# A nanobody against the helical face of a DUF86 domain-containing protein

The surface covered by this nanobody consisted of helices and an adjoining loop on a DUF86 domain-containing protein. It mixed nonpolar side chains with polar and charged ones.

The target sequence was: MRNDRIFIEHILISISAIESFIKDVDKNHFLKNRMIQSAIIREIEIIGEAAKNISKETRNKNRHIPWKQITGMRDQLIHHYFGVDLQLVWNTIVKAISPLKKQIENLRKELS

The starting nanobody was: EVQLVESGGGLVQAGGSLRLSCVASGITIDEHSMAWYRQPPGNERDWVATILGFFIEYADSVKGRFTVSRDNAKNTLYLQMNSLEPEDTATYYCWDTNDRIWGQGTLVTVSS

The two are predicted to dock like this:
Amino acid sequence: MRNDRIFIEHILISISAIESFIKDVDKNHFLKNRMIQSAIIREIEIIGEAAKNISKETRNKNRHIPWKQITGMRDQLIHHYFGVDLQLVWNTIVKAISPLKKQIENLRKELS
Amino acid sequence: EVQLVESGGGLVQAGGSLRLSCVASGITIDEHSMAWYRQPPGNERDWVATILGFFIEYADSVKGRFTVSRDNAKNTLYLQMNSLEPEDTATYYCWDTNDRIWGQGTLVTVSS
């Protein structure tokens, strides 16, 4: 439980990194830029790993956050033999990252 | 200013179906984490489902019977409820988790 704050901070740092990486980047640029793709995928992995380490108690108290989807996000985006689903990665960062950030910021405030 | 208006509640026989609607104004619903909650008579509000980007998560008690969807053109969130049971009797609320705004609720009564 006390370690939850550390992992919450890791999630927020990685979200901020993703936001920085896509500043002034559109979908076509993202799809053609392997460096941005790799950077975002790494941050998504960090988010998923940090979420796994948040206590079950905290996750159960905050069911409005889709913990199962967040912790499984890497496996949904990366296929062992087929590589990365770049469309799904892009859709995830443009549709989900900002609302997720707000959810995690609210959680941080509640654990203070 | 954010406003959420639920509708579609009513009396239904066990085994029946209803579709609830939540019309939003002051936000674009696909940019927010949205949720359905329900409050059975004399009980606390219970989480039902969350939609965040493409991630959808359901409470175990409704999984397989309830479906969340959005119509972005109408700025409307839906809850399709199938195979209703008397224990599903509750006031159902739409929740904008990002702004922490509740709708007024719509009553669903499931009779045996």

Residues are numbered sequentially along each chain, without an antibody numbering scheme. All structures and binding outcomes here came from computer predictions of the interface, not from measurements. Each design was made from the running best and compared with it, beginning with the starting nanobody.

## L52I

The edit L52I reduced predicted binding. In the binder's CDR2 loop, Leu52 had rested against the target's Pro66, Ala96, Pro99 and Leu100. Isoleucine branches closer to the backbone and may have fitted this nonpolar patch poorly, although the new complex was too uncertain to show how.

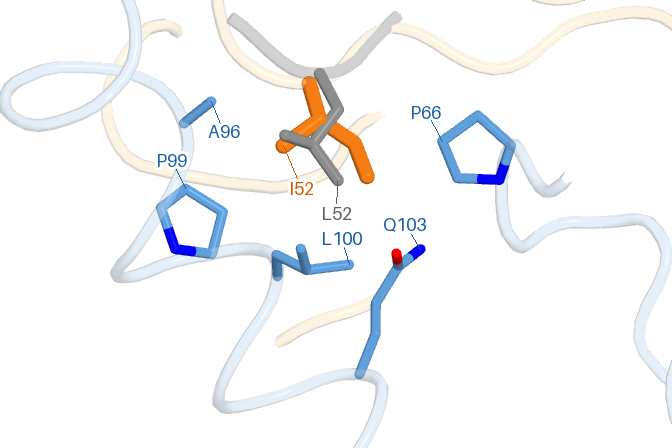
L52I is shown with the old side chain in gray, the new one in orange, and target Pro66, Ala96, Pro99, Leu100 and Gln103 in blue. Throughout, dashed lines are the polar contacts of just the one model drawn; the text follows the consensus of the predictions, so the two can differ.

## I56F/R100K

Predicted binding was reduced with I56F/R100K. The binder's Ile56 had only grazed target Gln69, while Arg100 in CDR3 had formed a salt bridge with target Glu110. Lysine kept the charge but has less reach. With no reliable placement of this design, neither edit could be singled out.

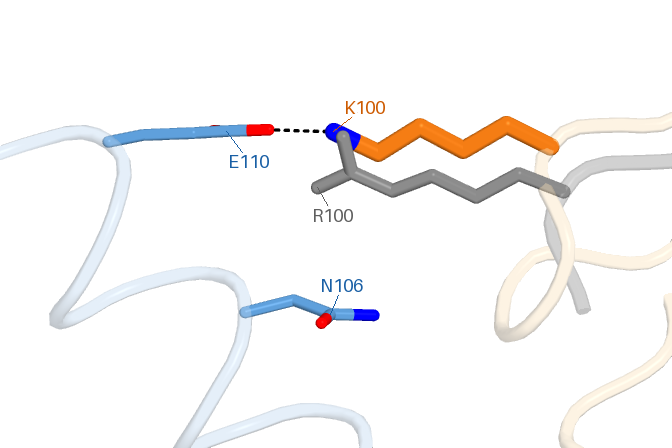
R100K is shown beside target Asn106 and Glu110.

## D30E/D99N

Together, D30E/D99N reduced predicted binding. One edit lengthened Asp30 in CDR1, the salt-bridge partner of target Lys95, and the other neutralized Asp99 in CDR3, which had no consistent contact. The resulting binding geometry was uncertain, leaving the cause open.

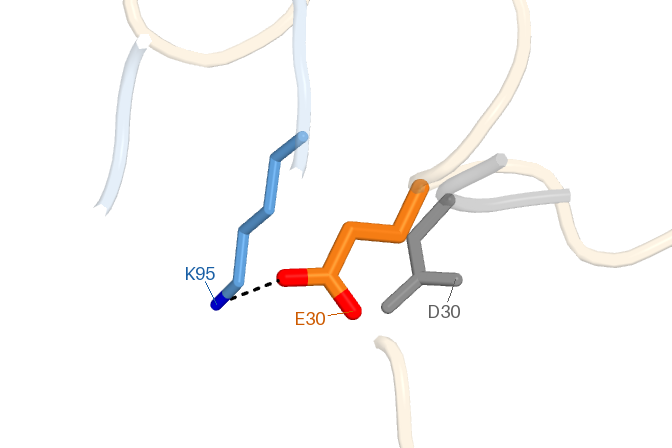
D30E is shown with target Lys95.

## E57L/R100H

The design carrying E57L/R100H had reduced predicted binding. Glu57 in CDR2 had lain against target Pro66 and Lys68 and hydrogen-bonded to the backbone of target Trp67. A leucine side chain cannot make that bond, and a mostly neutral histidine would be a weaker partner for target Glu110. Either could have mattered, but no dependable complex emerged.

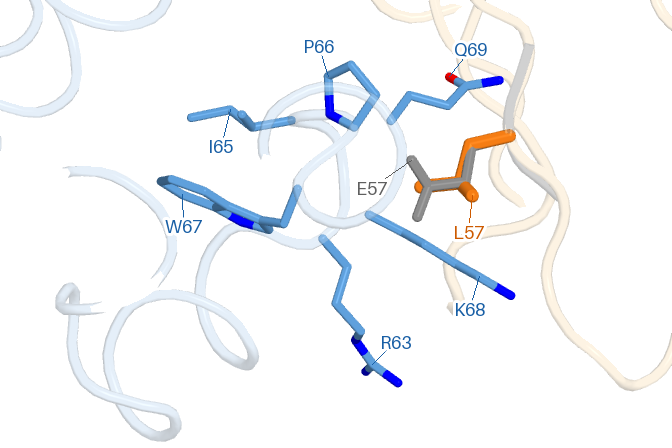
E57L is shown with target Arg63, Ile65, Pro66, Trp67, Lys68 and Gln69.

## H32N/N98K

With H32N/N98K, predicted binding was reduced. The binder's His32 had brushed target Pro99, while its Asn98 had touched target Pro99 and Lys102 and hydrogen-bonded to Gln103. A lysine there might have been repelled by Lys102, though the new contacts could not be established.

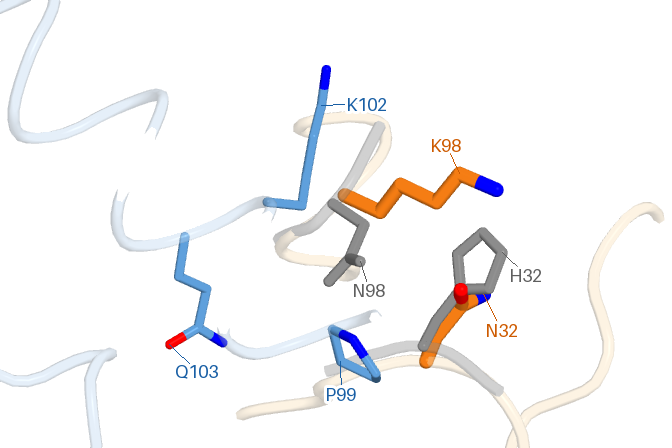
N98K and H32N are shown with target Pro99, Lys102 and Gln103.

## E57D/Y58H

The pair E57D/Y58H reduced predicted binding. Binder Tyr58 had made no lasting contact, whereas Glu57 had reached the target's backbone. Aspartate kept the charge on a shorter arm and perhaps fell short, a tentative reading given the paired edits and an unreliable placement.

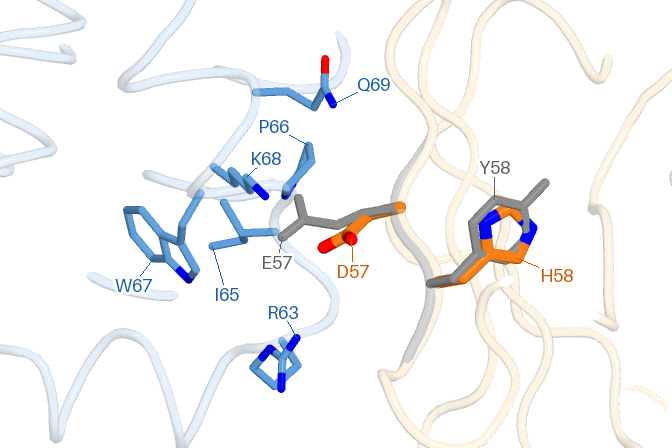
E57D and Y58H are overlaid on the earlier design's pose, with target Arg63, Ile65, Pro66, Trp67, Lys68 and Gln69.

## F54I/F55V

Replacing two CDR2 rings through F54I/F55V reduced predicted binding. Phe54 had leaned on target Asn91, and Phe55 on target Pro66, Gln69, Met73 and Thr92. The smaller, branched replacements probably could not cover the same surface, but the nanobody's position was left unresolved.

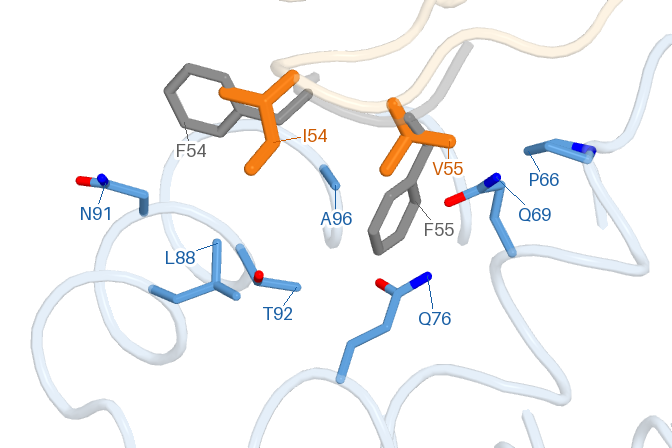
F55V and F54I are overlaid on the earlier design's pose, with target Pro66, Gln69, Gln76, Leu88, Asn91, Thr92 and Ala96.

## F55Y

On its own, F55Y reduced predicted binding. It added just a hydroxyl to the binder ring that had sat against target Met73 and Thr92. Burying a hydroxyl without a hydrogen-bond partner is costly, which offered a possible reason, though there was no trustworthy structure to check it against.

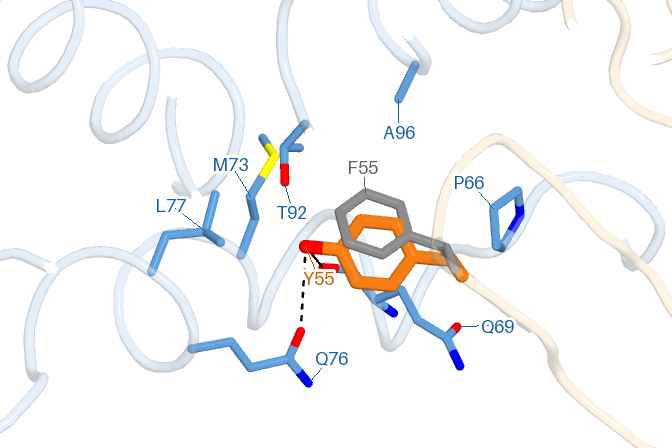
F55Y is shown with target Pro66, Gln69, Met73, Gln76, Leu77, Thr92 and Ala96.

## G53S/T97I

Predicted binding was reduced by G53S/T97I. The binder's Gly53 had skimmed target Lys95 and Ala96. Thr97 in CDR3 had touched target His64 and hydrogen-bonded to target Gln103 through both backbone and side chain. Losing that hydroxyl, or crowding position 53, might explain why this design found no clear placement.

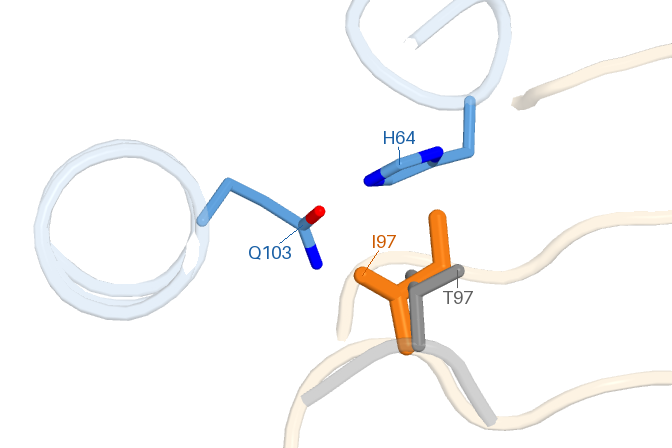
T97I is overlaid on the earlier design's pose, with target His64 and Gln103.

## D30E/F54S

The combination D30E/F54S reduced predicted binding. It lengthened the acid paired with target Lys95 and exchanged the ring on target Asn91 for a small, neutral side chain. The modelled complex was too doubtful to separate their effects.

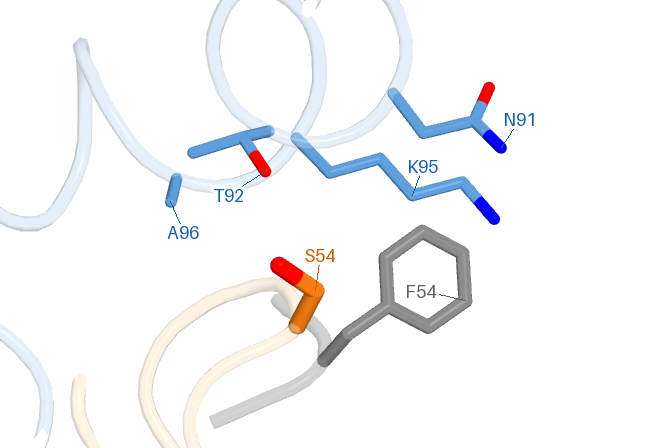
F54S is shown with target Asn91, Thr92, Lys95 and Ala96.

## I56G

The single edit I56G reduced predicted binding. Binder Ile56 had hardly met target Gln69, and the new design could not be positioned reliably, so contacts did not explain the result. Glycine may have loosened CDR2. The starting nanobody remained the running best.

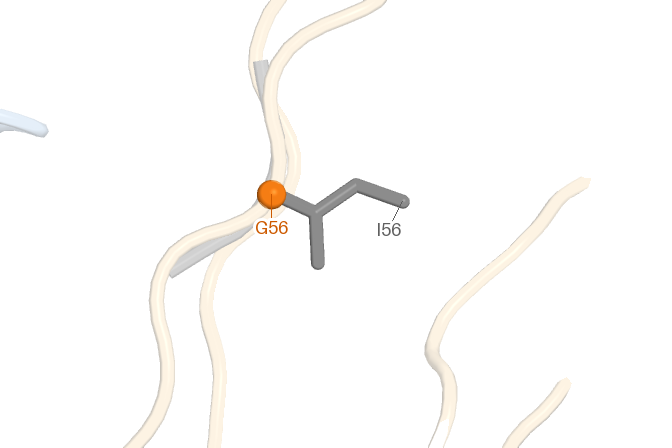
I56G is shown with no target residue close enough to be drawn.

## F54D

With F54D, predicted binding was greatly improved. Where binder Phe54 had rested on target Asn91, Asp54 formed a salt bridge with target Lys95, and binder Asp30 lost its own bridge to that lysine. Binder Glu57 also gained a hydrogen bond to the backbone of target Gln69.

Position 54 seemed to be the better place from which to offer Lys95 a negative charge, something the earlier isoleucine and serine could not do. This design became the running best.

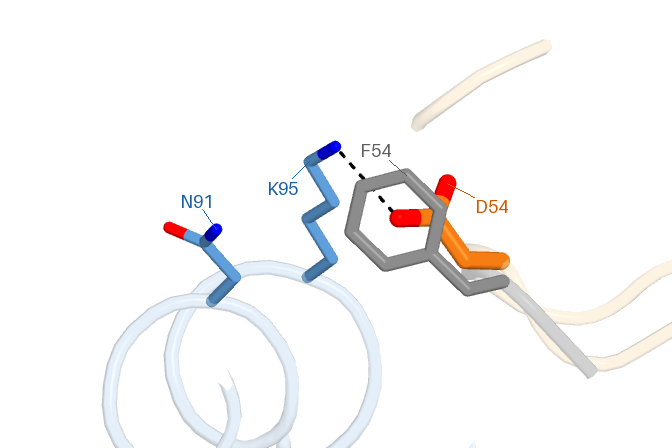
F54D is shown with target Asn91 and Lys95.

## S33A/G53Y

Adding S33A/G53Y sharply reduced predicted binding. Binder Ala33 touched target Gln103 as serine had, Tyr53 spread over target Asn91, Thr92, Lys95 and Ala96, and binder Thr50 reached target Pro66. However, the binder lost both the Asp54 salt bridge and the Thr97 backbone hydrogen bond to Gln103. The added packing apparently did not repay those polar losses.

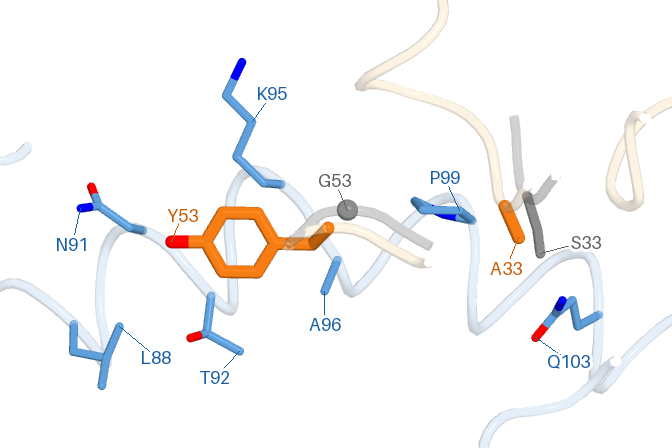
G53Y and S33A are shown with target Leu88, Asn91, Thr92, Lys95, Ala96, Pro99 and Gln103.

## L52M/F55W

A large improvement in predicted binding came with L52M/F55W. Binder Met52 kept leucine's contacts with target Pro66, Pro99 and Leu100, exchanging Ala96 for Gln103. Binder Trp55 stayed on target Gln69, Met73 and Thr92, left Pro66, and reached Ile70 and Ala96. In the nanobody's framework, Asp46 gained a salt bridge with target Arg63.

The broader ring and flexible methionine plausibly filled the space between the helices better, though their contributions could not be separated. Both edits joined F54D in the running best.

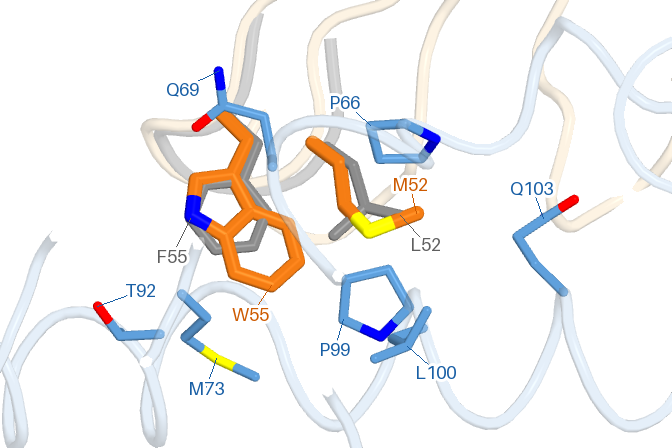
F55W and L52M are shown with target Pro66, Gln69, Met73, Thr92, Pro99, Leu100 and Gln103.

## H32D/G53L

Predicted binding was greatly reduced with H32D/G53L. The binder's His32 and Gly53 had made only glancing contact with target Pro99 and Lys95, respectively, and the new design had no dependable placement. Like serine and tyrosine, leucine may have disturbed a turn that needed glycine, but each had arrived with a second edit.

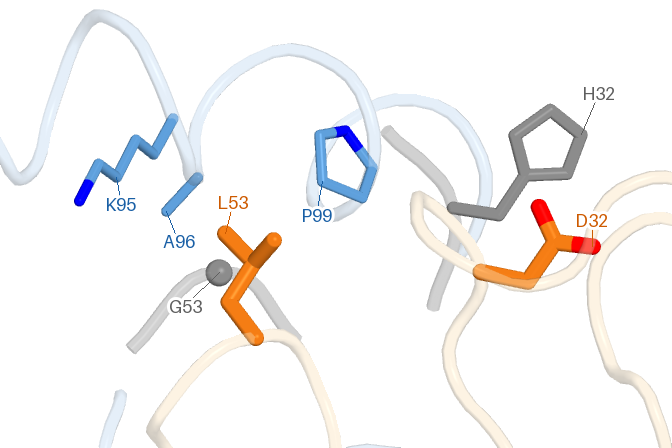
G53L and H32D are shown with target Lys95, Ala96 and Pro99.

## N98I

The edit N98I left predicted binding essentially unchanged. Binder Ile98 still touched target Pro99 and Lys102, replaced the hydrogen bond to Gln103 with packing, and bonded through its backbone to target Asn106. Elsewhere, the binder lost the Asp46 salt bridge and Trp47's contact with target His64. Gains and losses seemed to balance, and the edit was not carried forward.

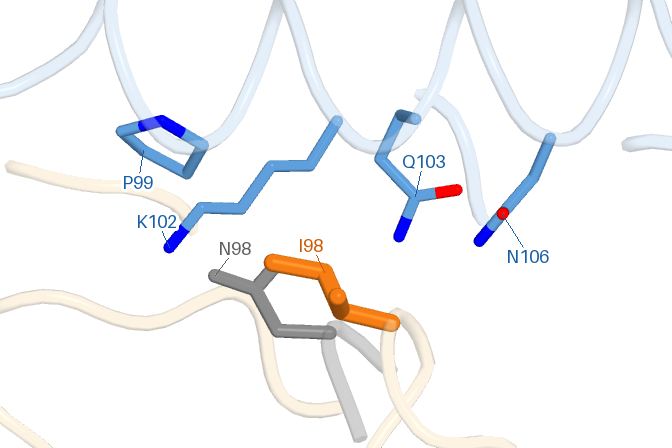
N98I is shown with target Pro99, Lys102, Gln103 and Asn106.

## E31D/E57N

The design with E31D/E57N showed much reduced predicted binding. Binder position 31 stayed at the fringe of target Pro99. Binder Glu57 had hydrogen-bonded to the backbone of target Trp67, Lys68 and Gln69, whereas Asn57 only touched Pro66 and bonded to Gln69.

Binder Ser33 gained a hydrogen bond to target Gln103 and Trp55 shifted from target Ile70 to Pro66, while the Asp46 bridge and binder Trp95's contact with target His64 disappeared. The likeliest cause was the loss of glutamate, whose reach and charge suit the exposed backbone NH groups at the start of a helix.

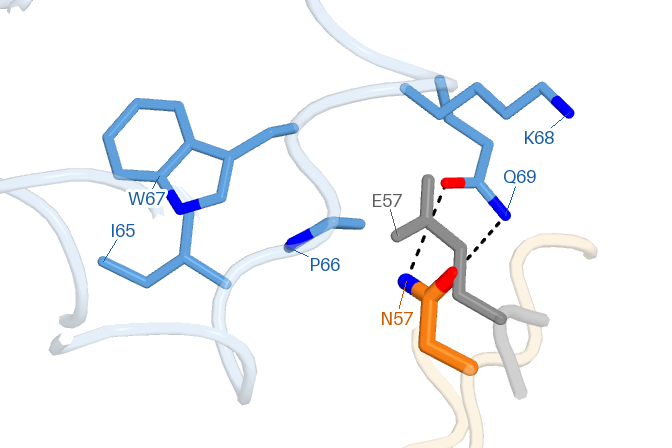
E57N is shown with target Ile65, Pro66, Trp67, Lys68 and Gln69.

## W55Y/I56L

The edits W55Y/I56L strongly reduced predicted binding. Binder Trp55 had spanned target Gln69, Ile70, Met73, Thr92 and Ala96, while binder Ile56 had been peripheral. The new contacts were uncertain. The earlier F55Y result cast suspicion on tyrosine, although I56G had shown that its neighbor could matter too.

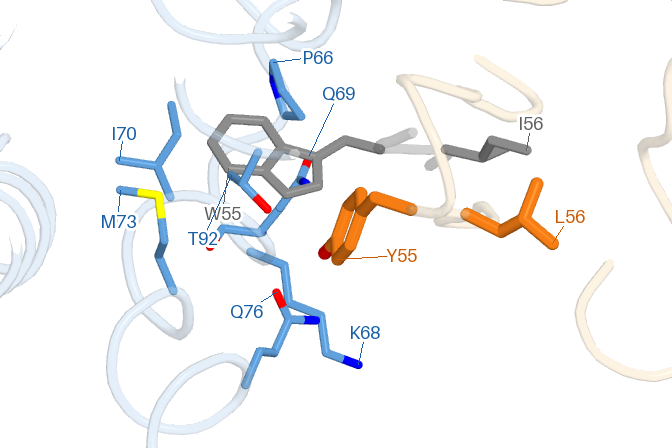
W55Y and I56L are shown with target Pro66, Lys68, Gln69, Ile70, Met73, Gln76 and Thr92.

## E31K/H32V

Predicted binding was improved by E31K/H32V, and this design became the running best. Both CDR1 positions only brushed target Pro99 before and after, so their direct contacts did not explain the gain. Binder Asn98 acquired a hydrogen bond from its backbone to target Asn106, suggesting an indirect adjustment of the loops that could not be assigned to either edit.

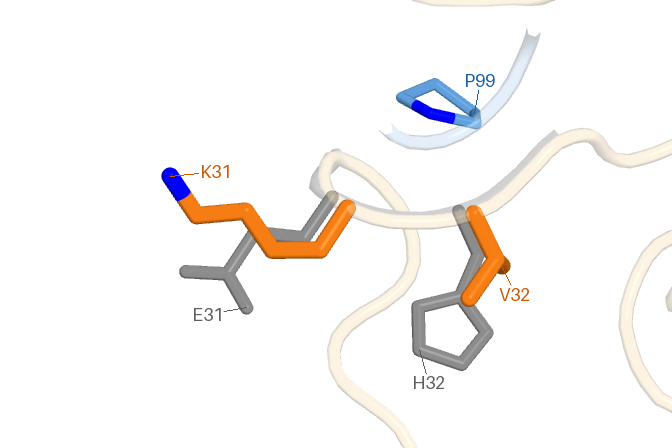
E31K and H32V are shown with target Pro99.

## What this target wants from a binder

The best design overall carried E31K/H32V/L52M/F54D/F55W. Its interface was modelled with confidence, and its predicted binding was greatly improved over the start.

Its sequence was: EVQLVESGGGLVQAGGSLRLSCVASGITIDKVSMAWYRQPPGNERDWVATIMGDWIEYADSVKGRFTVSRDNAKNTLYLQMNSLEPEDTATYYCWDTNDRIWGQGTLVTVSS

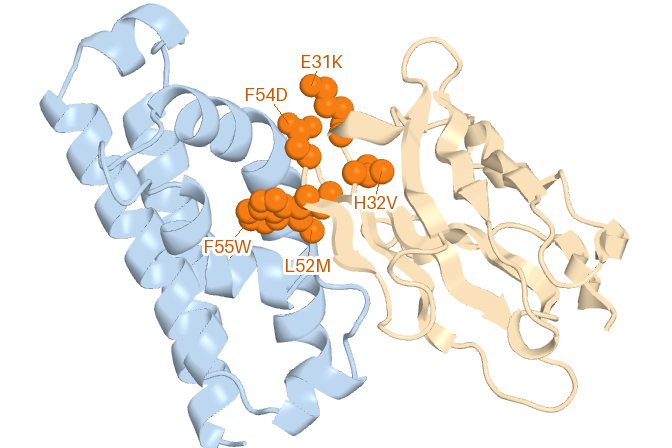
The whole final complex is shown with the target in pale blue, the binder in pale orange, and side chains that differ from the start as orange spheres.

The predictions favored a CDR2 with a nonpolar center and well-placed acids. Flexible Met52 lay on target Pro66, Pro99 and Leu100, and the broad ring of Trp55 covered target Ile70, Met73 and Ala96. Beside them, Asp54 paired with target Lys95, the clearest gain from a single edit, and the longer Glu57 reached the target's backbone at Lys68 and Gln69.

Around that center, the binder's Tyr37, Trp47, Thr50 and Trp95 gathered on target His64. In CDR3, Thr97 and Asn98 hydrogen-bonded to target Gln103, although isoleucine was tolerated at 98, and Arg100 supplied a positive charge for target Glu110. Lys31 and Val32 were favored as a pair in CDR1.

The predictions disfavored isoleucine at binder position 52, tyrosine at 55 and glycine at 56. Less directly, since the evidence came from paired edits, they favored keeping Gly53, Glu57, Thr97 and Arg100, and avoiding extra bulk that cost a salt bridge or a backbone hydrogen bond.